# Designing a minibinder for a gamma-glutamylcyclotransferase family protein

The target is a gamma-glutamylcyclotransferase family protein from Streptomyces.

Target sequence: MIEHPVGEERPFFVYGTLRPGGYNHDRFLAGRIGTEADAVLHGAVLHDGPGYPYVVPAHGGRVVGTLLTPSSGDYSDLFGLLDRLELPVGYERVAMDVERVRDGARVSAWVFLASPDAPLGPVIESGDWFDRP

Starting binder sequence: NDEDEEEYRRRELEKAIRYVREVAEEEGLSPEEVETVIKKLEKLARDFGEVDYEEIAEYVPFFFNPN

Here is the predicted structure of the unmutated complex.
Amino acid sequence: MIEHPVGEERPFFVYGTLRPGGYNHDRFLAGRIGTEADAVLHGAVLHDGPGYPYVVPAHGGRVVGTLLTPSSGDYSDLFGLLDRLELPVGYERVAMDVERVRDGARVSAWVFLASPDAPLGPVIESGDWFDRP
Amino acid sequence: NDEDEEEYRRRELEKAIRYVREVAEEEGLSPEEVETVIKKLEKLARDFGEVDYEEIAEYVPFFFNPN
């Protein structure tokens, strides 16, 4: 269907405090999200940091998260909001494929990965911020 | 003009920094945690322009407990 390259709208894969049920979800995302779907990011691992999560690329790893699709007409505002929240605190936005759990679909999504100088803590073996010791 | 806008942003950032210090005092946060958040606020203000204290203050919880 669409053959145009880079720059098309993408949902956001979130894996920590912005997931539904996370500390920051309702505070920043209420009223902006059209759909939420369980998803898994392959080829990455979840780390603790100083009390909040980081994700880095890693062969064979997996991270549990949620695909958030903006409400109709809200993409540009949500994109700008997430950059204002994430980039100052040591994350970088990259496009990655994630697996949507309900149907196994491969979805190109925005992911905020740890910047190279992020203070990585231990790996969270479950890959799931909500299932950590 | 440009000078007025710059002074406005400076004043708004100062309000946000004062708010962070008040939160830190109430929550018993370490000086290191406070300084880290202040650096994030300064980066936000520098990189994204056109922000005011009320908007910046709403981001403070995220800057203490991101992503």

Every structure and every verdict on binding here comes from computation, not from experiment.

## The third helix and the tail

What happens when the starting binder receives Phe62→His in its third helix and Asn67→Lys at the tip of its tail?

Result: The mutant ranks far lower, so the starting design remains the parent sequence. Phe62 nestles among the target's Leu18, Asn24, Phe28, Leu85 and Glu86, while Asn67 hydrogen-bonds to target Tyr15, Thr17 and Glu86. Polar histidine may suit that largely greasy pocket poorly, but the mutant cannot be placed reliably, and either replacement could be responsible.

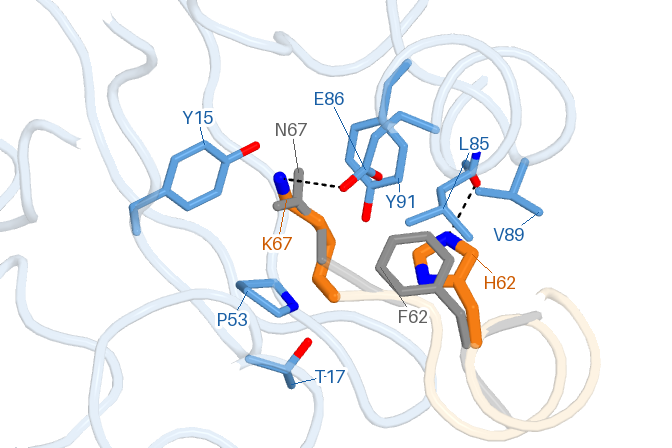
Phe62→His and Asn67→Lys near target Tyr15, Thr17, Leu85 and Glu86, with old side chains gray, new ones orange and target residues blue. Here and below, any dashes link polar atoms that lie close in one sampled model; the discussion ignores those that don't recur across predictions.

How do Glu58→Ala and Phe62→Trp, both in the binder's third helix, fare?

Result: They are predicted to impair binding. Glu58 only grazes the target's Arg27 and Phe28, so alanine gives up little direct contact. Tryptophan may be too bulky for the space Phe62 fills, though the mutant's position is too uncertain to confirm this.

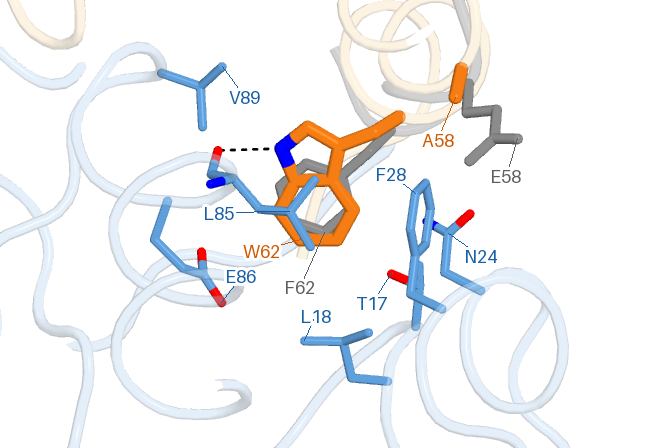
Glu58→Ala and Phe62→Trp with target Leu18, Asn24, Phe28 and Leu85.

What if Phe62→Trp comes with Pro66→Ser in the binder's tail?

Result: This pair ranks far below the parent sequence, with no dependable bound structure. Pro66 normally rests against target Tyr52 and Val89. Serine offers less nonpolar surface and a more flexible backbone, which could loosen the tail on top of any crowding by tryptophan.

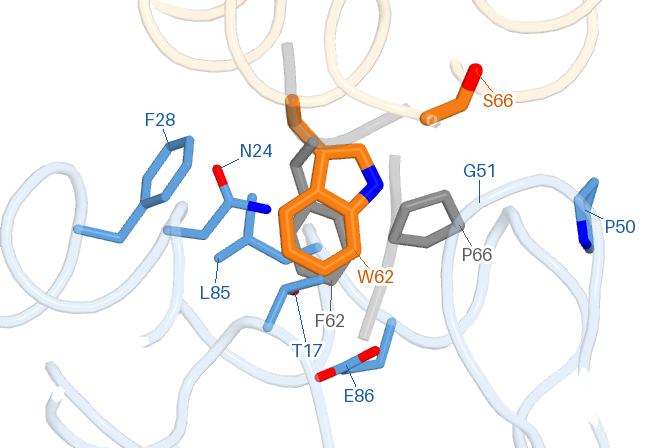
Phe62→Trp and Pro66→Ser with target Thr17, Asn24, Phe28 and Leu85.

How does the binder respond to Phe48→Tyr, in the loop after its second helix, together with Pro66→Lys?

Result: Binding is predicted to be greatly impaired. Phe48 lies against target Asp83 and Arg84, and tyrosine keeps its ring while adding a hydroxyl. Exchanging compact proline for long, charged lysine is the more drastic change, but without a trustworthy placement neither can be singled out.

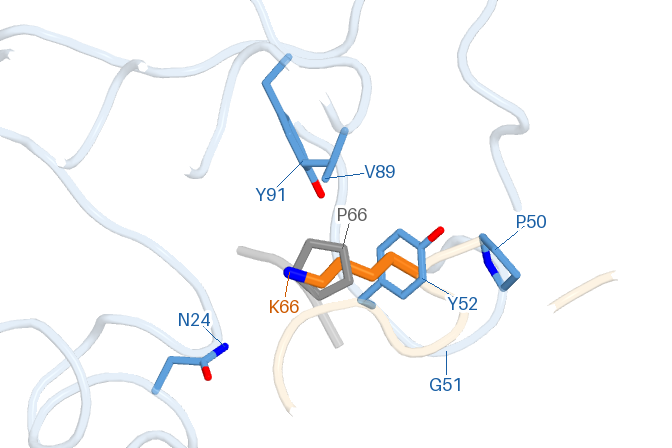
Pro66→Lys, laid onto the parent's pose, near target Tyr52, Val89 and Tyr91.

## Around the target's Tyr52 and Pro88

What comes of Lys40→Arg in the binder's second helix and Asn65→Lys in its tail?

Result: The mutant ranks far higher and becomes the parent sequence. Arg40 keeps the contact with target Val89 and adds a hydrogen bond to target Tyr52. Lys65 does what asparagine did, touching target Tyr23 and bonding through its backbone to target Asn24. Arginine's longer reach and extra hydrogen-bond donors plausibly help, although the two replacements are not tested separately.

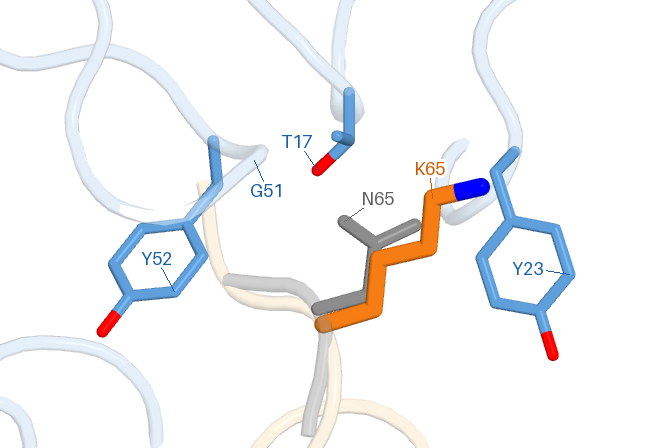
Asn65→Lys beside target Thr17, Tyr23 and Tyr52.

Where do Lys43→Ile in the second helix and Tyr59→Trp in the third leave the binder?

Result: It ranks far lower than the new parent sequence. Ile43 still touches target Pro88. Trp59 keeps tyrosine's contacts with target Leu81, Arg84 and Leu85 and adds Phe28, but drops the hydrogen bond to Arg84. The binder also loses Glu55's salt bridge to Arg84 and Phe63's contact with Pro88, suggesting that the larger ring may unsettle its neighbors.

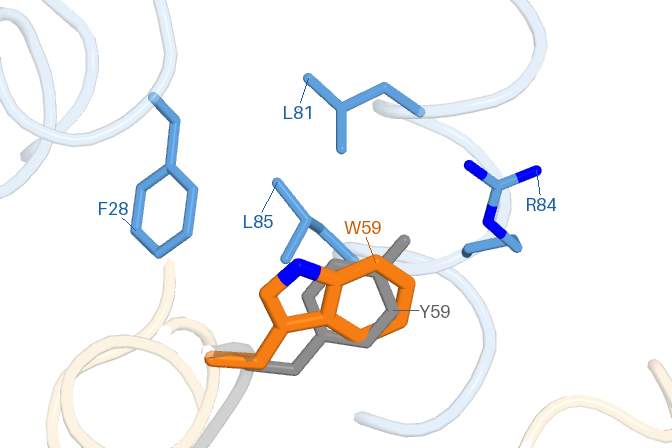
Tyr59→Trp among target Phe28, Leu81, Arg84 and Leu85.

## The Phe62 pocket and its surroundings

What is the effect of Phe62→Tyr with Pro66→Phe in the binder?

Result: The pair is predicted to impair binding severely, and no convincing complex emerges. Tyrosine would bring a hydroxyl into the pocket lined by target Leu18, Phe28 and Leu85, where burying it could be costly. In the current parent sequence, Pro66 touches target Tyr52 and Val89 and bonds through its backbone to Thr17, an arrangement a large aromatic group might disrupt.

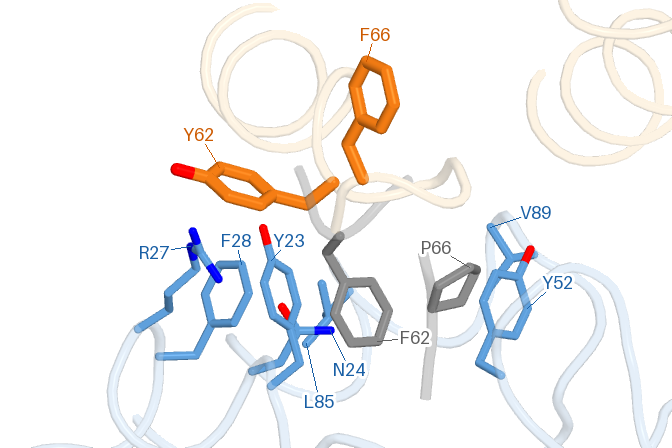
Phe62→Tyr and Pro66→Phe with target Phe28, Tyr52, Leu85 and Val89.

What about changing adjacent rings in the binder's third helix, with Phe62→Tyr and Phe63→His?

Result: The mutant ranks much lower, and its contacts are uncertain. Phe63 ordinarily covers target Leu85, Pro88 and Val89, all nonpolar. Both replacements add polarity where plain hydrocarbon rings seem the better match.

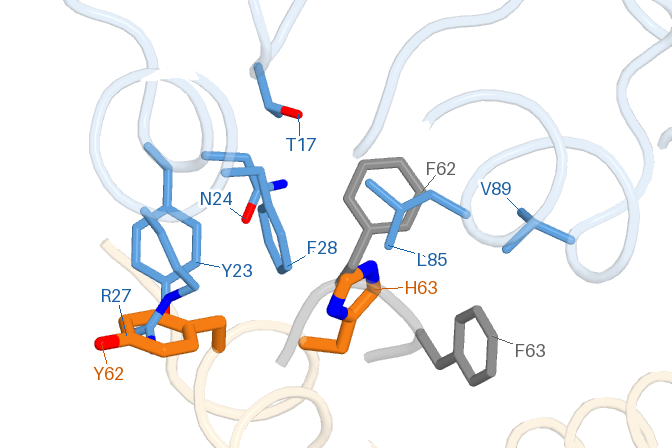
Phe62→Tyr and Phe63→His, overlaid on the parent's pose, near target Phe28, Leu85 and Val89.

How does the same helix take Glu55→Phe and Phe62→Trp?

Result: Predicted binding is badly impaired, with no clear docking arrangement. Phenylalanine cannot reproduce Glu55's salt bridge to target Arg84. Tryptophan at binder position 62 has now ranked lower with three different partners, strengthening the suspicion that it fits poorly.

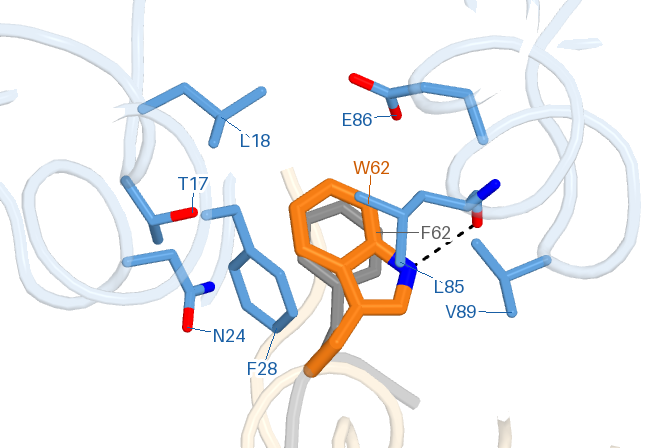
Phe62→Trp amid target Leu18, Asn24, Phe28 and Leu85.

## The tail and the contacts with target Arg84 and Pro88

What do Lys43→Glu and Pro66→Met do to the binder?

Result: They send it far down the ranking, and the model cannot settle on its position. Glutamate reverses the charge of a side chain resting on target Pro88. Methionine stays nonpolar but lacks proline's backbone-locking ring, so greasiness alone may not suffice beside target Tyr52 and Val89.

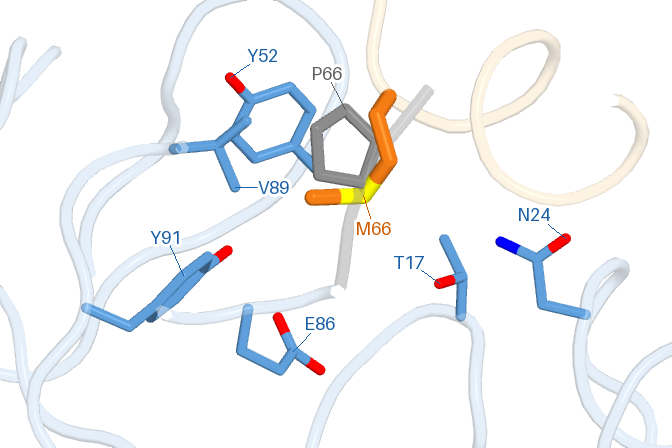
Pro66→Met near target Thr17, Tyr52 and Val89.

How does a binder carrying Glu55→Gln and Pro66→Ile compare?

Result: It ranks far lower than the parent sequence. Glutamine removes the charge that pairs with target Arg84, while branched isoleucine may reshape the tail where its backbone meets target Thr17. Both ideas are tentative, since the predicted complex is unreliable.

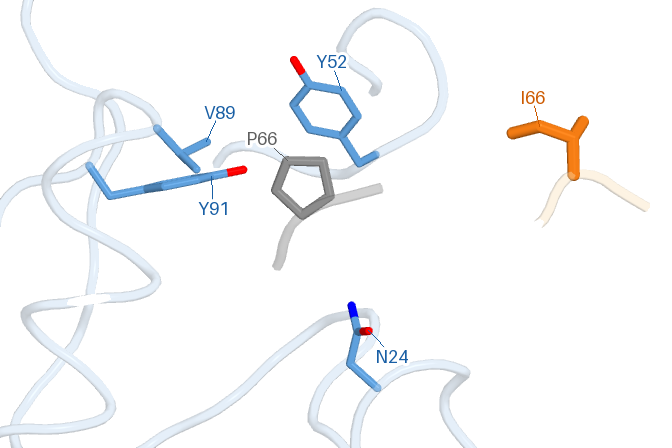
Pro66→Ile, superimposed on the parent's pose, beside target Tyr52 and Val89.

What follows from the binder replacements Tyr59→Glu and Pro66→Leu?

Result: A large impairment of binding is predicted, without a credible bound structure. Glutamate could in principle pair with target Arg84, but it sacrifices the ring covering target Leu81 and Leu85. Leucine, like every substitute for Pro66 so far, removes a restraint on the tail.

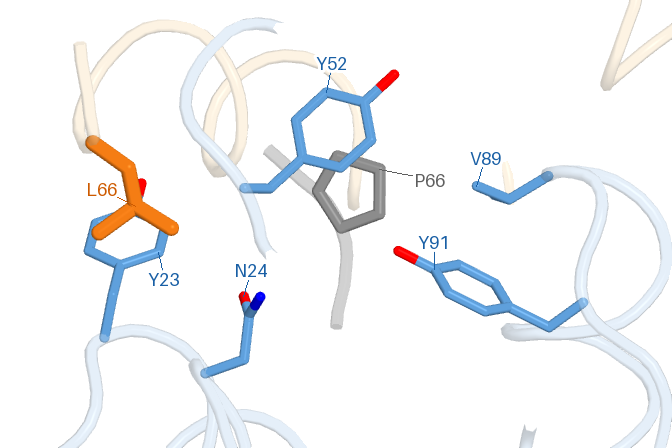
Pro66→Leu, laid onto the parent's pose, near target Tyr23, Tyr52 and Val89.

What if the binder combines Lys43→Glu with Phe48→Leu?

Result: The combination ranks much lower, and its new contacts cannot be read with confidence. In the parent sequence, Phe48 spans target Asp83, Arg84 and Pro88, a surface that leucine may cover less well. Glu43 also adds negative charge to an already acidic binder, which may be unwelcome at a site containing target Asp83 and Glu86.

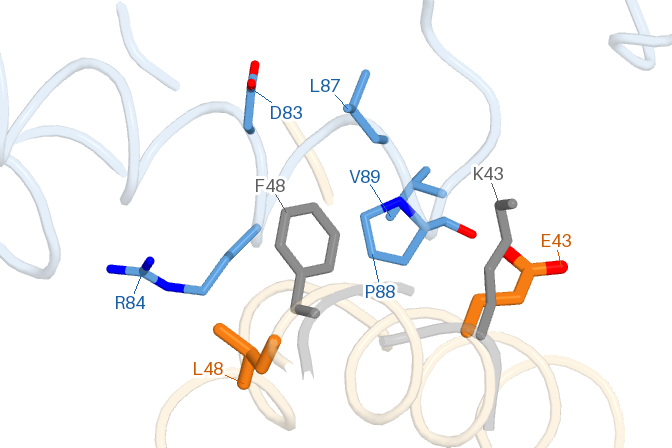
Lys43→Glu and Phe48→Leu, overlaid on the parent's pose, with target Asp83, Arg84 and Pro88.

How do Pro61→Trp in the binder's third helix and Asn67→Thr in its tail play out?

Result: They are predicted to impair binding sharply, leaving the binder's placement in doubt. Tryptophan adds considerable bulk where Pro61 meets target Arg27. Asn67 fits against target Tyr15, Glu86 and Tyr91, and the shorter threonine may miss its hydrogen bond to Tyr15.

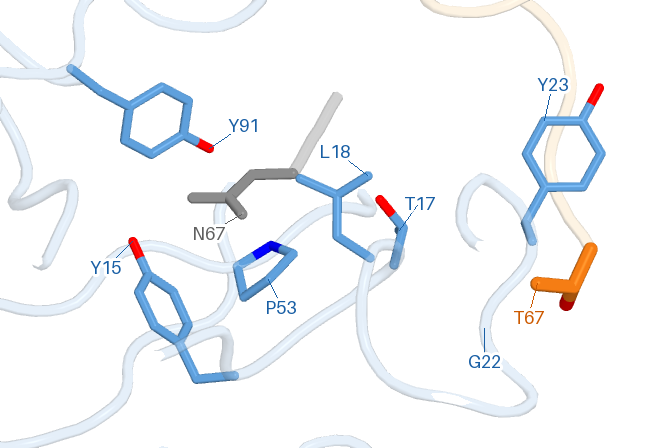
Asn67→Thr, superimposed on the parent's pose, near target Tyr15, Thr17 and Tyr91.

What happens with two glutamines in the binder, Lys43→Gln and Lys65→Gln?

Result: The mutant ranks lower. Gln43 maintains the contact with target Pro88, and Gln65 keeps the backbone bond to target Asn24 but no longer leans on Tyr23. That lost contact may matter, as may the removal of two positive charges.

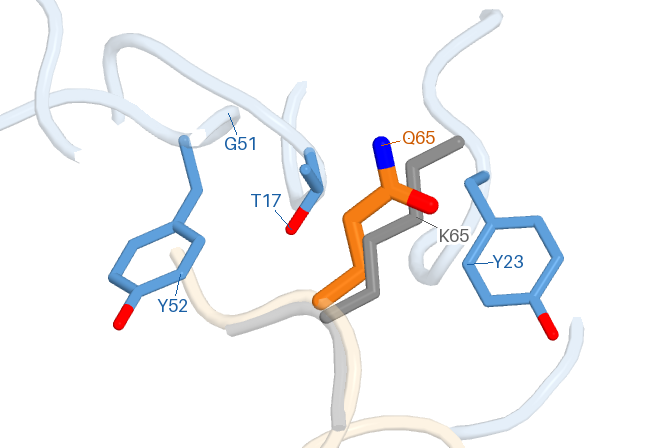
Lys65→Gln beside target Thr17, Tyr23 and Tyr52.

## The helices and their connecting loop

What do Lys43→Arg in the binder's second helix and Glu58→Phe in its third bring?

Result: This mutant is predicted to improve binding greatly and becomes the parent sequence. Arg43 still rests on target Pro88 and now hydrogen-bonds to its backbone. Where Glu58 only brushed target Phe28, Phe58 sits against it and forms a backbone hydrogen bond to target Arg27. Target Arg84 switches its salt bridge from binder Glu55 to Glu50, and its hydrogen bond with binder Tyr59 is no longer seen. Both the new polar bonds and the meeting of aromatic rings could contribute.

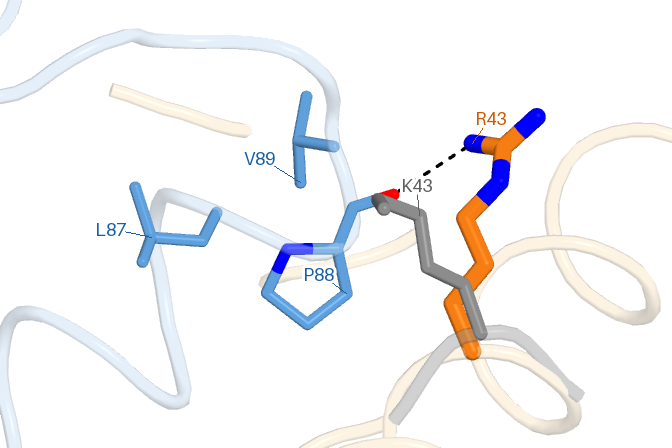
Lys43→Arg next to target Leu87, Pro88 and Val89.

How does Glu50→Arg in the binder's connecting loop fare alongside Lys65→Gln?

Result: The pair ranks far below the updated parent sequence. Arg50 loses the salt bridge to target Arg84 and finds no lasting contact, as might be expected of like charges. Gln65 this time retains both target Tyr23 and Asn24, and binder Phe58 gains packing against target Arg27. The charge reversal therefore looks the likelier cause, though Gln65 also appears in an earlier lower-ranked mutant.

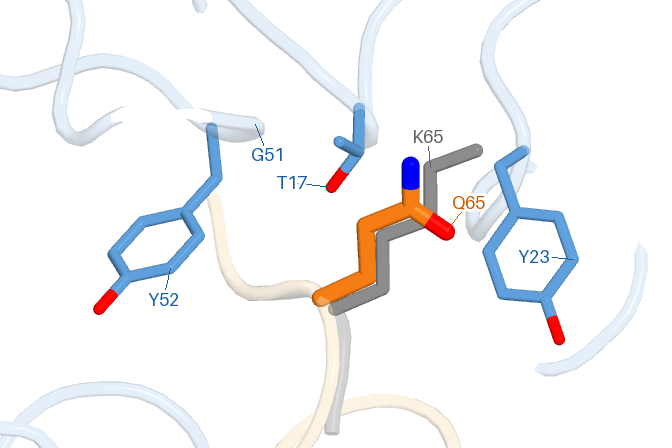
Lys65→Gln with target Tyr23, Gly51 and Tyr52.

What is the outcome of Glu50→Leu in that loop with Phe63→Thr in the binder's third helix?

Result: Binding is predicted to be heavily impaired, and the parent sequence stays. Neither new residue holds a steady contact, so the salt bridge to target Arg84 goes, along with Phe63's coverage of Leu85, Pro88 and Val89. Binder Leu44 and Phe48 lose contacts too, while Phe58, Tyr59 and Pro61 gain them with target Arg27, Phe28 and Tyr23, respectively. The binder may be tilting toward that side of the site.

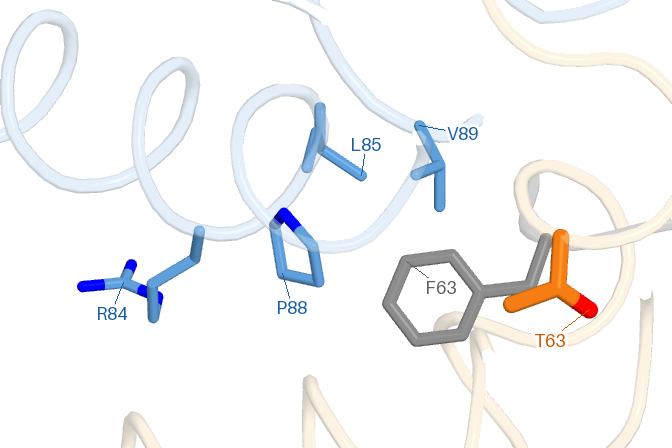
Phe63→Thr facing target Arg84, Leu85, Pro88 and Val89.

## The whole interface

The best design carries Lys40→Arg, Lys43→Arg, Glu58→Phe and Asn65→Lys. It ranks far higher than the start, and its interface is predicted with confidence.

Final binder sequence: NDEDEEEYRRRELEKAIRYVREVAEEEGLSPEEVETVIKRLERLARDFGEVDYEEIAFYVPFFFKPN

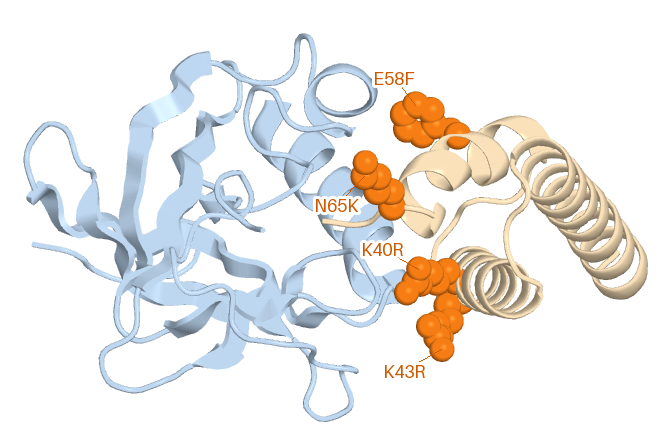
The final complex, with the target pale blue, the binder pale orange and side chains that differ from the start shown as orange spheres.

The predictions favor an aromatic third helix on the binder: Phe62 among target Leu18, Phe28 and Leu85, Phe63 over Leu85, Pro88 and Val89, Tyr59 along Leu81 and Arg84, and Phe58 against Phe28. Binder Leu44 and Phe48 extend this nonpolar surface across target Arg84 and Pro88.

Around that core, they favor arginines at binder positions 40 and 43, donating hydrogen bonds to target Tyr52 and the Pro88 backbone, and an acidic partner for target Arg84, here Glu50. In the tail, they prefer Lys65 beside target Tyr23, a rigid Pro66 against Tyr52 and Val89, and Asn67 bonding to Tyr15 and Thr17.

Because replacements come in pairs, lessons about single positions remain inferences. Still, the predictions argue against larger or more polar rings at binder position 62, polar residues at 63, tryptophan or glutamate at 59, glutamate at 43, removing the acid at 50, and replacing Pro66 or Asn67.